# Substitutions in an antibody Fv against FlhE

The target was the flagellar protein FlhE from Pseudomonadaceae: MPGRERASVPLQPPDLARERRLAEVRWRFSLAPSAQVRAWLCHPQRCIELPHNWGRSDALTGLDAGQPLWFRFRLAPRAEPQPVGAIELIVEYR

The starting Fv, with heavy (H:) and light (L:) chains each numbered sequentially: VH: DVKLVESGGGLVKLGGSLKLSCAASGFTFSDYWMSWVRQTPEKRLELVAVINNDGSNTYYPDTVKGRFTISRDNAQNTLYLQMSSLKSEDTALYYCARLEFIGSFNLSYWGQGTTLTVSS VL: DVVMTQTPLSLPVSLGDQASISCRSSQSYIRYNGGNNLHWYLQKPGQSPKLLIYKVSNRASGVPDRFSGSGSGTDFTLKISRVEAEDLGVYFCSQDLPTSLTFGGGTKLEIK

All structures and binding outcomes described here were computed, and none was measured in an assay.

## Trial 1: L:Tyr32Asp, L:Leu97Gln and L:Pro98Gln

With L:Tyr32Asp in CDR-L1 and L:Leu97Gln and L:Pro98Gln in CDR-L3, the Fv underperformed the start in silico. All three exchanged a largely hydrophobic side chain for a polar one. Neither sequence could be placed reliably on FlhE, so there were no contacts to explain the difference. The start remained the working design.

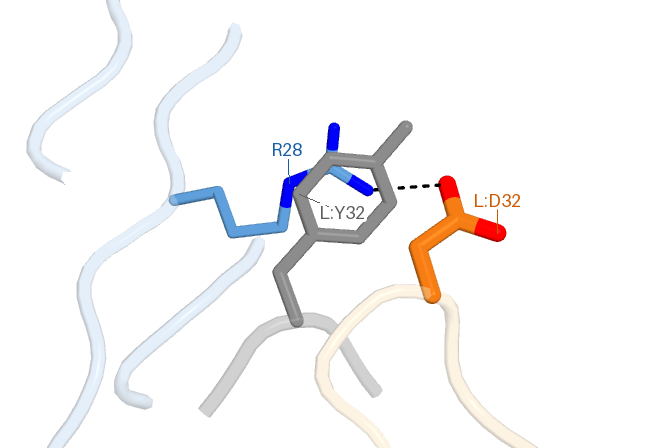
L:Tyr32Asp with target Arg28, the old binder laid onto the new pose; close-ups show old side chains in gray, new ones in orange and target residues in blue. Throughout, dashed lines are the polar contacts of just the one model drawn; the discussion ignores those that don't recur across predictions.

## Trial 2: H:Trp33Phe, L:Asn33Tyr and L:Ser100Asp

Combining H:Trp33Phe, L:Asn33Tyr and L:Ser100Asp gave a better predicted binder, and a credible pose emerged. In CDR-H1, H:Phe33 lay against target Trp54. In CDR-L1, L:Tyr33 rested on target Leu11 and Ile87 and formed a main-chain hydrogen bond with target Leu89. L:Asp100, in CDR-L3, only grazed target Arg26.

An aromatic ring on hydrophobic surface from each chain could plausibly have anchored the Fv, although no substitution was tested alone. All three entered the working design.

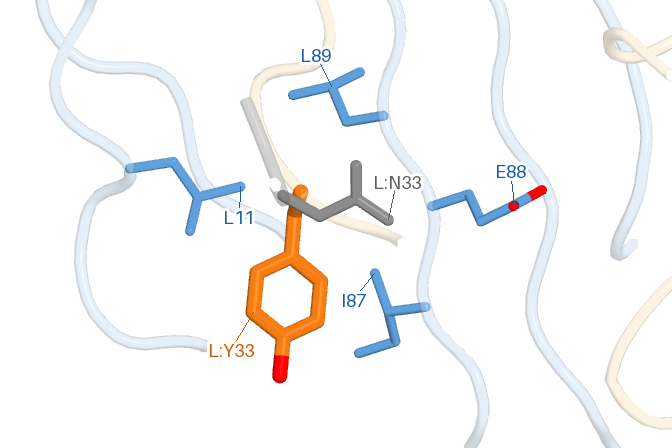
L:Asn33Tyr with target Leu11, Ile87, Glu88 and Leu89.

## Trial 3: H:Asn53Val, L:Gly34Tyr and L:Asp96Gln

Predicted affinity fell sharply with H:Asn53Val, L:Gly34Tyr and L:Asp96Gln, and the pose became uncertain. H:Asn53 in CDR-H2 had only brushed target Pro33, as L:Gly34 had target Ile87 and Glu88. L:Asp96 had formed a salt bridge with target Arg28, while lying near the like charge of target Glu88.

Glutamine would relieve that repulsion but forfeit the bridge, and a tyrosine might not fit where a glycine had been. The causes could not be separated, and the variant was dropped.

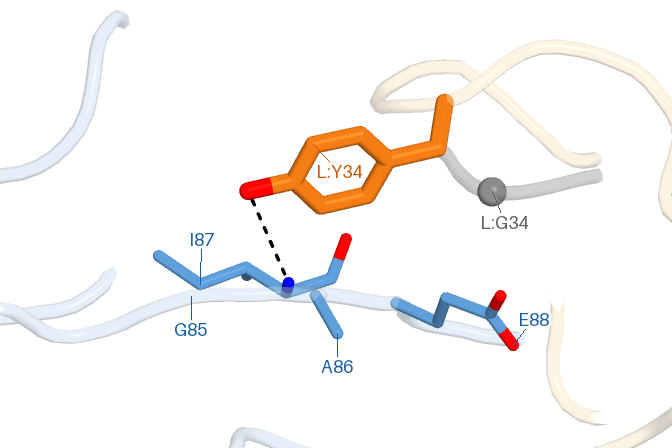
L:Gly34Tyr with target Gly85, Ala86, Ile87 and Glu88.

## Trial 4: H:Phe33Tyr

The single substitution H:Phe33Tyr strengthened the modelled interaction. The ring stayed against target Trp54, and the residue gained a hydrogen bond to target Asn53. Elsewhere, L:Pro98 lost its contact with target Trp54.

Tyrosine differs from phenylalanine only by a hydroxyl, so the likely benefit was a polar link added without giving up the aromatic contact. H:Tyr33 was carried forward.

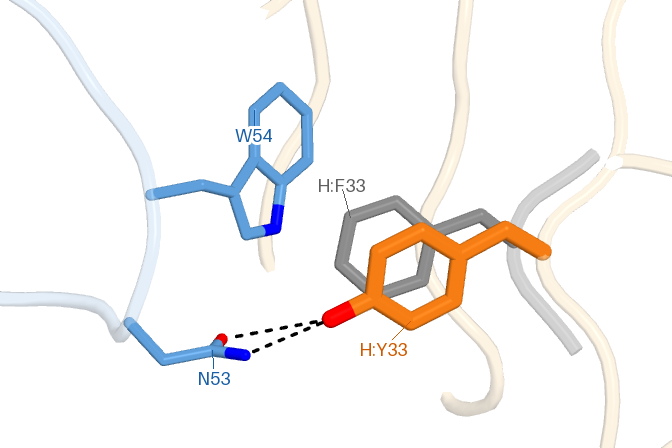
H:Phe33Tyr with target Asn53 and Trp54.

## Trial 5: L:Ile30Ala and L:Arg31Met

The CDR-L1 pair L:Ile30Ala and L:Arg31Met outperformed the working design by a wide margin in silico. Previously, L:Ile30 had paired its backbone with target Val91 and touched target Tyr93, while L:Arg31 had made a salt bridge to target Glu88 and leaned on target Ile90.

Now the backbone pairing with Val91 passed to L:Met31, which settled against target Pro14 and Tyr93. L:Ala30 contacted target Glu92 and Tyr93, with a backbone hydrogen bond to Glu92. L:Tyr32 left target Leu11, Pro13 and Pro14 to lie on Glu88 and Ile90, hydrogen-bonding to the glutamate.

The loop had apparently shifted register along the target strand. I inferred that the new arrangement, with flexible methionine on a nonpolar patch and tyrosine taking over Glu88, more than repaid the lost salt bridge. Both substitutions were kept, and the credit belonged to the pair.

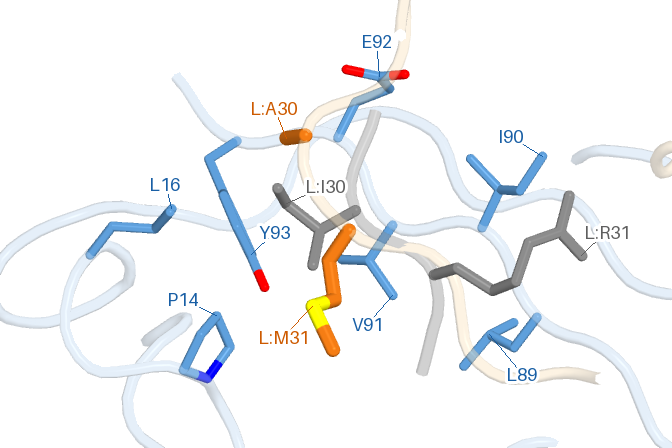
L:Ile30Ala and L:Arg31Met with target Pro14, Leu16 and Leu89 through Tyr93.

## Trial 6: H:Gly103Ala, H:Phe105Trp and L:Tyr33Gln

A variant with H:Gly103Ala, H:Phe105Trp and L:Tyr33Gln was predicted to bind worse. In CDR-H3, position 103 traded marginal contacts with target Ser30 and Glu88 for one with Ala86. H:Trp105 met target Arg28 and Trp54 as the phenylalanine had, and H:Ile102 gained a backbone hydrogen bond to target Ser30.

CDR-L1 changed more. L:Tyr33 had covered target Leu11, Leu89 and Val91 and hydrogen-bonded to the backbone of Gln12. Glutamine kept Leu11 and the main-chain bond to Leu89, but otherwise lay against Ile87 and Glu88. L:Met31 left target Pro14 and Tyr93 for Ile90, and the Val91 pairing returned to position 30.

Losing the ring may therefore have undone the favorable register, though the heavy-chain substitutions could have contributed. None was retained.

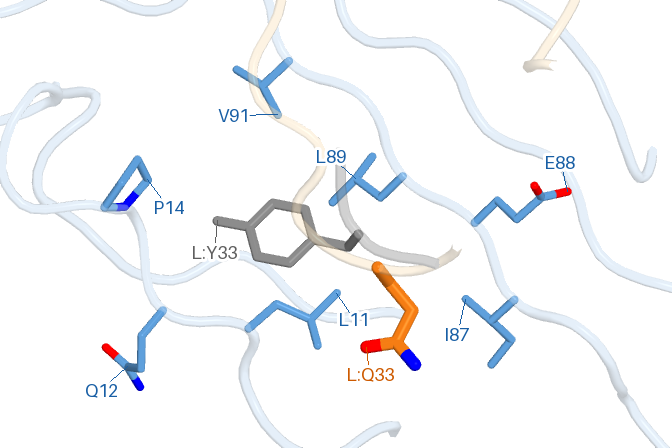
L:Tyr33Gln with target Leu11, Gln12, Pro14, Ile87, Glu88, Leu89 and Val91.

## Trial 7: H:Asp31Thr, H:Tyr59Ser and L:Asp100Ser

Predicted affinity rose with H:Asp31Thr, H:Tyr59Ser and the reversion L:Asp100Ser. H:Thr31 sat on target Pro33, as the aspartate had. In CDR-H2, H:Tyr59 had merely skimmed target Trp54 and Arg56, whereas the smaller serine hydrogen-bonded to Trp54.

L:Asp100 had by then formed a salt bridge with target Arg26, and serine there had no lasting contact. L:Thr99 moved from target Trp54 onto Arg26, while framework H:Lys65 came near the like-charged target Arg56.

The new hydrogen bond and an uncharged neighbor for the proline may have outweighed those electrostatic costs. All three substitutions joined the working design, their separate effects unknown.

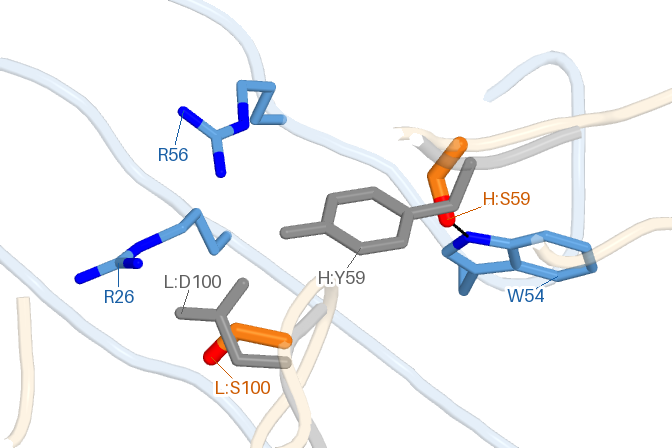
H:Tyr59Ser and L:Asp100Ser with target Arg26, Trp54 and Arg56.

## Trial 8: H:Asn53Val and L:Tyr29Val

Together, H:Asn53Val and L:Tyr29Val made a much poorer predicted binder, with no dependable pose. In the working design, H:Asn53 hydrogen-bonded to the backbone of target Pro33, and L:Tyr29 lay over target Ile90.

A valine side chain cannot hydrogen-bond, and it has less reach than tyrosine. H:Asn53Val had also accompanied the loss of pose in trial 3, which made it suspect, but it was never isolated. Neither substitution was kept.

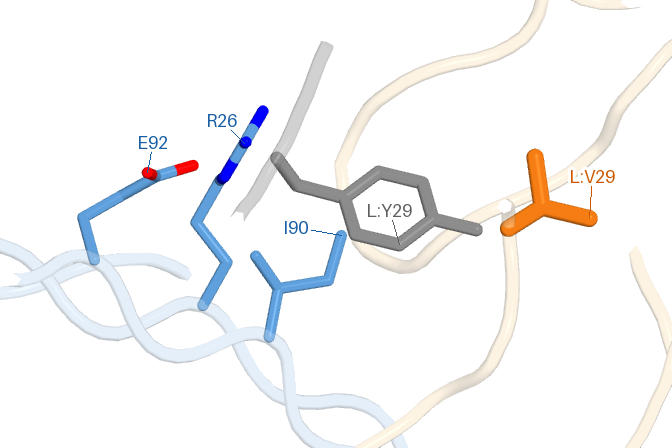
L:Tyr29Val with target Arg26, Ile90 and Glu92, the variant laid onto the earlier design's pose.

## Trial 9: H:Tyr33Trp and H:Phe105Trp

The modelled interaction became far weaker with H:Tyr33Trp and H:Phe105Trp, and the Fv could no longer be placed with confidence. Both original rings had touched target Trp54, with H:Tyr33 also bonding to target Asn53 and H:Phe105 contacting target Arg28.

Two indoles may have crowded this site, and the tyrosine hydroxyl was gone. H:Trp105 had been compatible with a pose in trial 6, whereas H:Trp33 had been present in the unplaced starting design, so position 33 seemed the likelier cause. The working design stood.

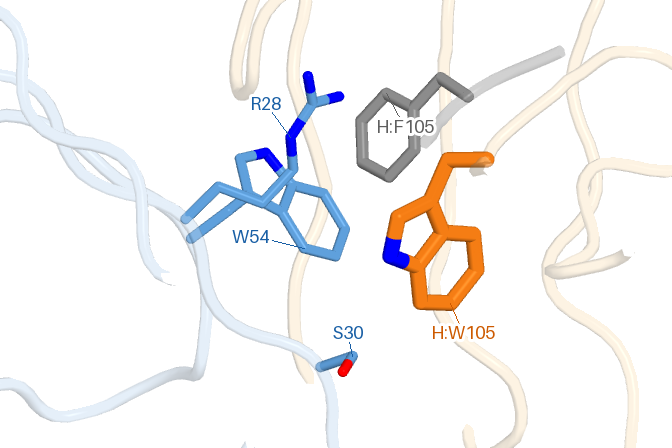
H:Phe105Trp with target Arg28, Ser30 and Trp54, the variant laid onto the earlier design's pose.

## Trial 10: L:Asp96Trp

On its own, L:Asp96Trp caused a steep fall in predicted affinity and left no reliable pose. The aspartate had held target Arg28 through both a salt bridge and a backbone hydrogen bond. Tryptophan can stack against arginine, but it lacks the complementary charge and needs much more room. Either difference could have mattered, and the aspartate stayed.

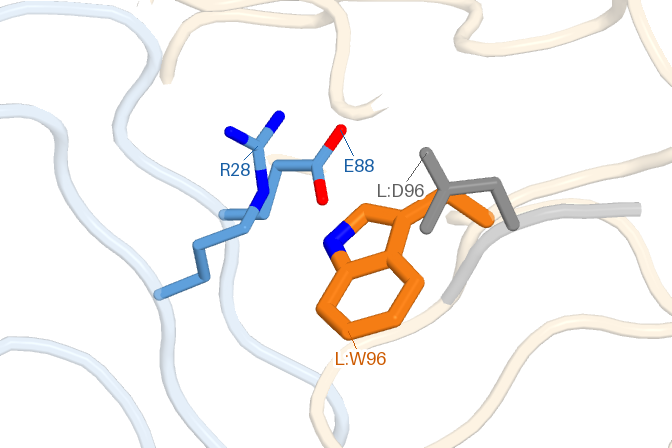
L:Asp96Trp with target Arg28 and Glu88.

## Trial 11: L:Asp96Tyr

L:Asp96Tyr was predicted to bind much worse, again without a trustworthy pose. A smaller ring bearing a hydroxyl did not replace the carboxylate at target Arg28.

Glutamine, in combination, and tryptophan and tyrosine, each alone, had now given the same result. All removed the negative charge and all were larger than aspartate, suggesting that the site favored a short acidic side chain. L:Asp96 was retained.

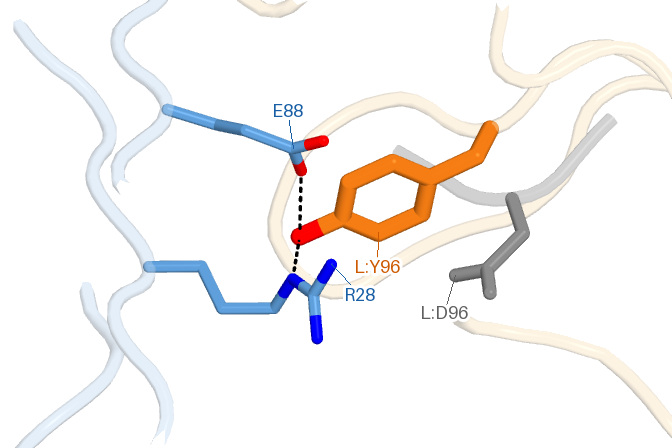
L:Asp96Tyr with target Arg28 and Glu88.

## Trial 12: H:Asn57Pro, H:Phe101Ile and L:Thr99Ser

The variant carrying H:Asn57Pro, H:Phe101Ile and L:Thr99Ser underperformed badly in silico. H:Pro57 still touched target His52 and Trp54 but lacked the asparagine's hydrogen bond to the Trp54 backbone. H:Ile101 made a backbone hydrogen bond to target Ser30 in place of the phenylalanine's contact with Ala32 and Pro33. Where L:Thr99 had rested on target Arg26 and Gly55, serine made only glancing contacts.

The surroundings rearranged too. H:Asn52 gained hydrogen bonds to target Asn53 and Trp54, but H:Ser56 and H:Ser59 lost theirs to His52 and Trp54, respectively, and H:Val50 came off Trp54. The new polar links probably did not compensate for the lost bonds and nonpolar contact. The variant was set aside.

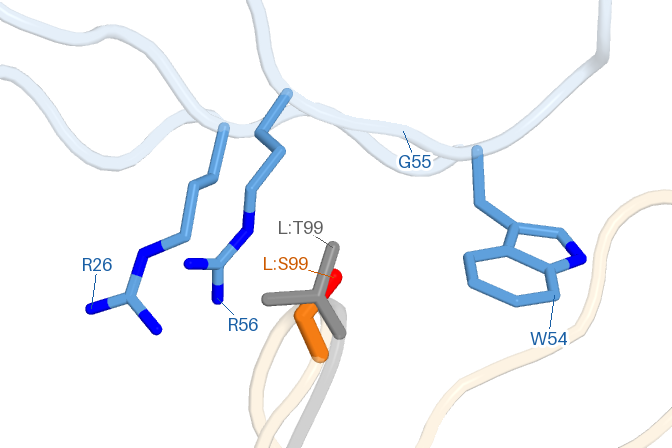
L:Thr99Ser with target Arg26, Trp54, Gly55 and Arg56.

## Trial 13: L:Pro98Ala

With L:Pro98Ala alone, the modelled interaction weakened greatly. The proline had nestled against target Arg26, Trp27, Arg28, Glu88 and Ile90, spanning two strands. Alanine made only a backbone hydrogen bond to Arg28.

H:Ser56 and H:Ser59 again lost their hydrogen bonds. A new salt bridge from L:Lys55 to target Glu88, fresh contacts with target Trp54 and the separation of H:Lys65 from target Arg56 were not enough to offset this. The proline ring probably both filled the surface and held CDR-L3 in shape, and it remained in the working design.

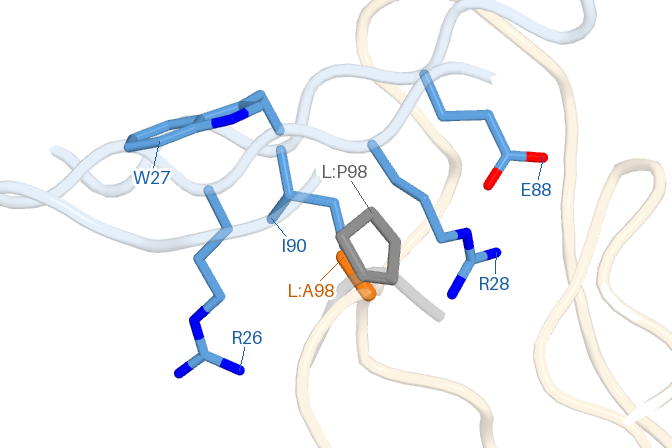
L:Pro98Ala with target Arg26, Trp27, Arg28, Glu88 and Ile90.

## Trial 14: H:Thr31Ile

Predicted affinity was essentially unchanged by H:Thr31Ile. Both β-branched side chains lay against target Pro33, suggesting that this contact neither needed the hydroxyl nor profited from extra hydrocarbon. The working design kept threonine.

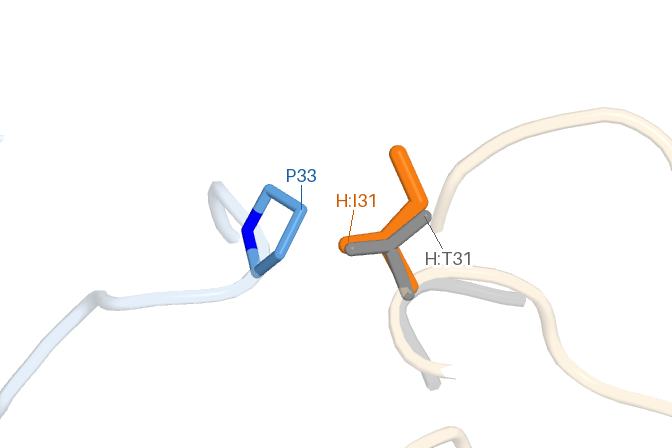
H:Thr31Ile with target Pro33.

## Trial 15: H:Asn57Arg, H:Phe105Val and L:Thr99Tyr

H:Asn57Arg, H:Phe105Val and L:Thr99Tyr produced a far poorer predicted binder whose pose was unresolved. H:Asn57 had contacted target His52 and Trp54 and bonded to the latter's backbone. H:Phe105 had lain against target Arg28 and Trp54, and L:Thr99 against Arg26 and Gly55.

Arginine brought positive charge toward an already basic face, valine removed an aromatic surface, and tyrosine added bulk beside the target backbone. Any of these could have been responsible, and none was adopted.

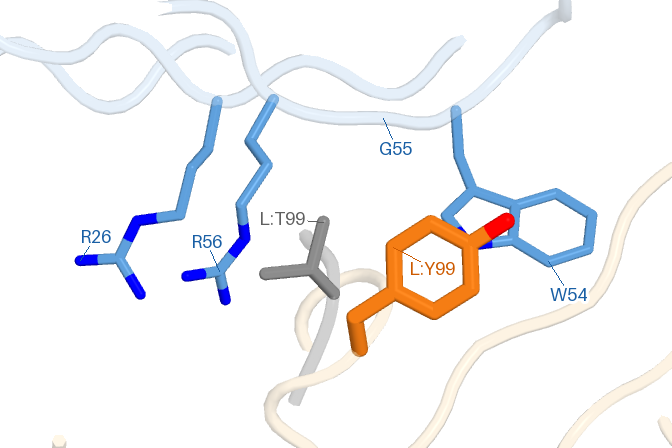
L:Thr99Tyr with target Arg26, Trp54, Gly55 and Arg56, the variant laid onto the earlier design's pose.

## The final design and what FlhE favored

The best design overall came from trial 7: VH: DVKLVESGGGLVKLGGSLKLSCAASGFTFSTYYMSWVRQTPEKRLELVAVINNDGSNTSYPDTVKGRFTISRDNAQNTLYLQMSSLKSEDTALYYCARLEFIGSFNLSYWGQGTTLTVSS VL: DVVMTQTPLSLPVSLGDQASISCRSSQSYAMYYGGNNLHWYLQKPGQSPKLLIYKVSNRASGVPDRFSGSGSGTDFTLKISRVEAEDLGVYFCSQDLPTSLTFGGGTKLEIK

It differed from the start by H:Asp31Thr, H:Trp33Tyr, H:Tyr59Ser, L:Ile30Ala, L:Arg31Met and L:Asn33Tyr. It had a confidently modelled interface and was predicted to bind far better than the starting Fv.

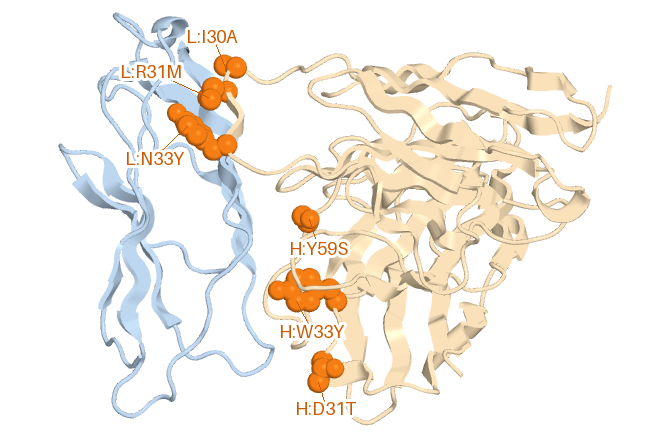
The whole final complex, with FlhE in pale blue, the Fv in pale orange and side chains that differ from the start as orange spheres.

Along the target strand from Glu88 to Tyr93, the predictions favored backbone pairing with CDR-L1, supported by nonpolar side chains. Small L:Ala30 and flexible L:Met31 worked as a pair, L:Tyr29 and L:Tyr32 covered target Ile90, and L:Tyr33 lay across target Leu11, Leu89 and Val91.

Around target Arg28, they favored a short acid at L:96 and proline at L:98, both supported by single substitutions. Around target Trp54, they favored tyrosine at H:33, whose hydroxyl could reach target Asn53. With less certainty, they also favored phenylalanine at H:105 and small hydrogen-bonding residues at H:57 and H:59. Beside target Pro33, H:31 accepted threonine or isoleucine, while polar H:Asn53 and aromatic H:Phe101 appeared worth preserving.

The predictions argued most clearly against a bulky neutral residue at L:96 and against trimming L:Pro98 to alanine. Combined substitutions also cautioned against tryptophan at H:33, valine at H:53 and loss of the ring at L:33. Salt bridges had to be judged individually: those to target Glu88 and Arg26 were given up as predicted affinity rose, whereas every replacement of the aspartate paired with Arg28 came with a large predicted loss.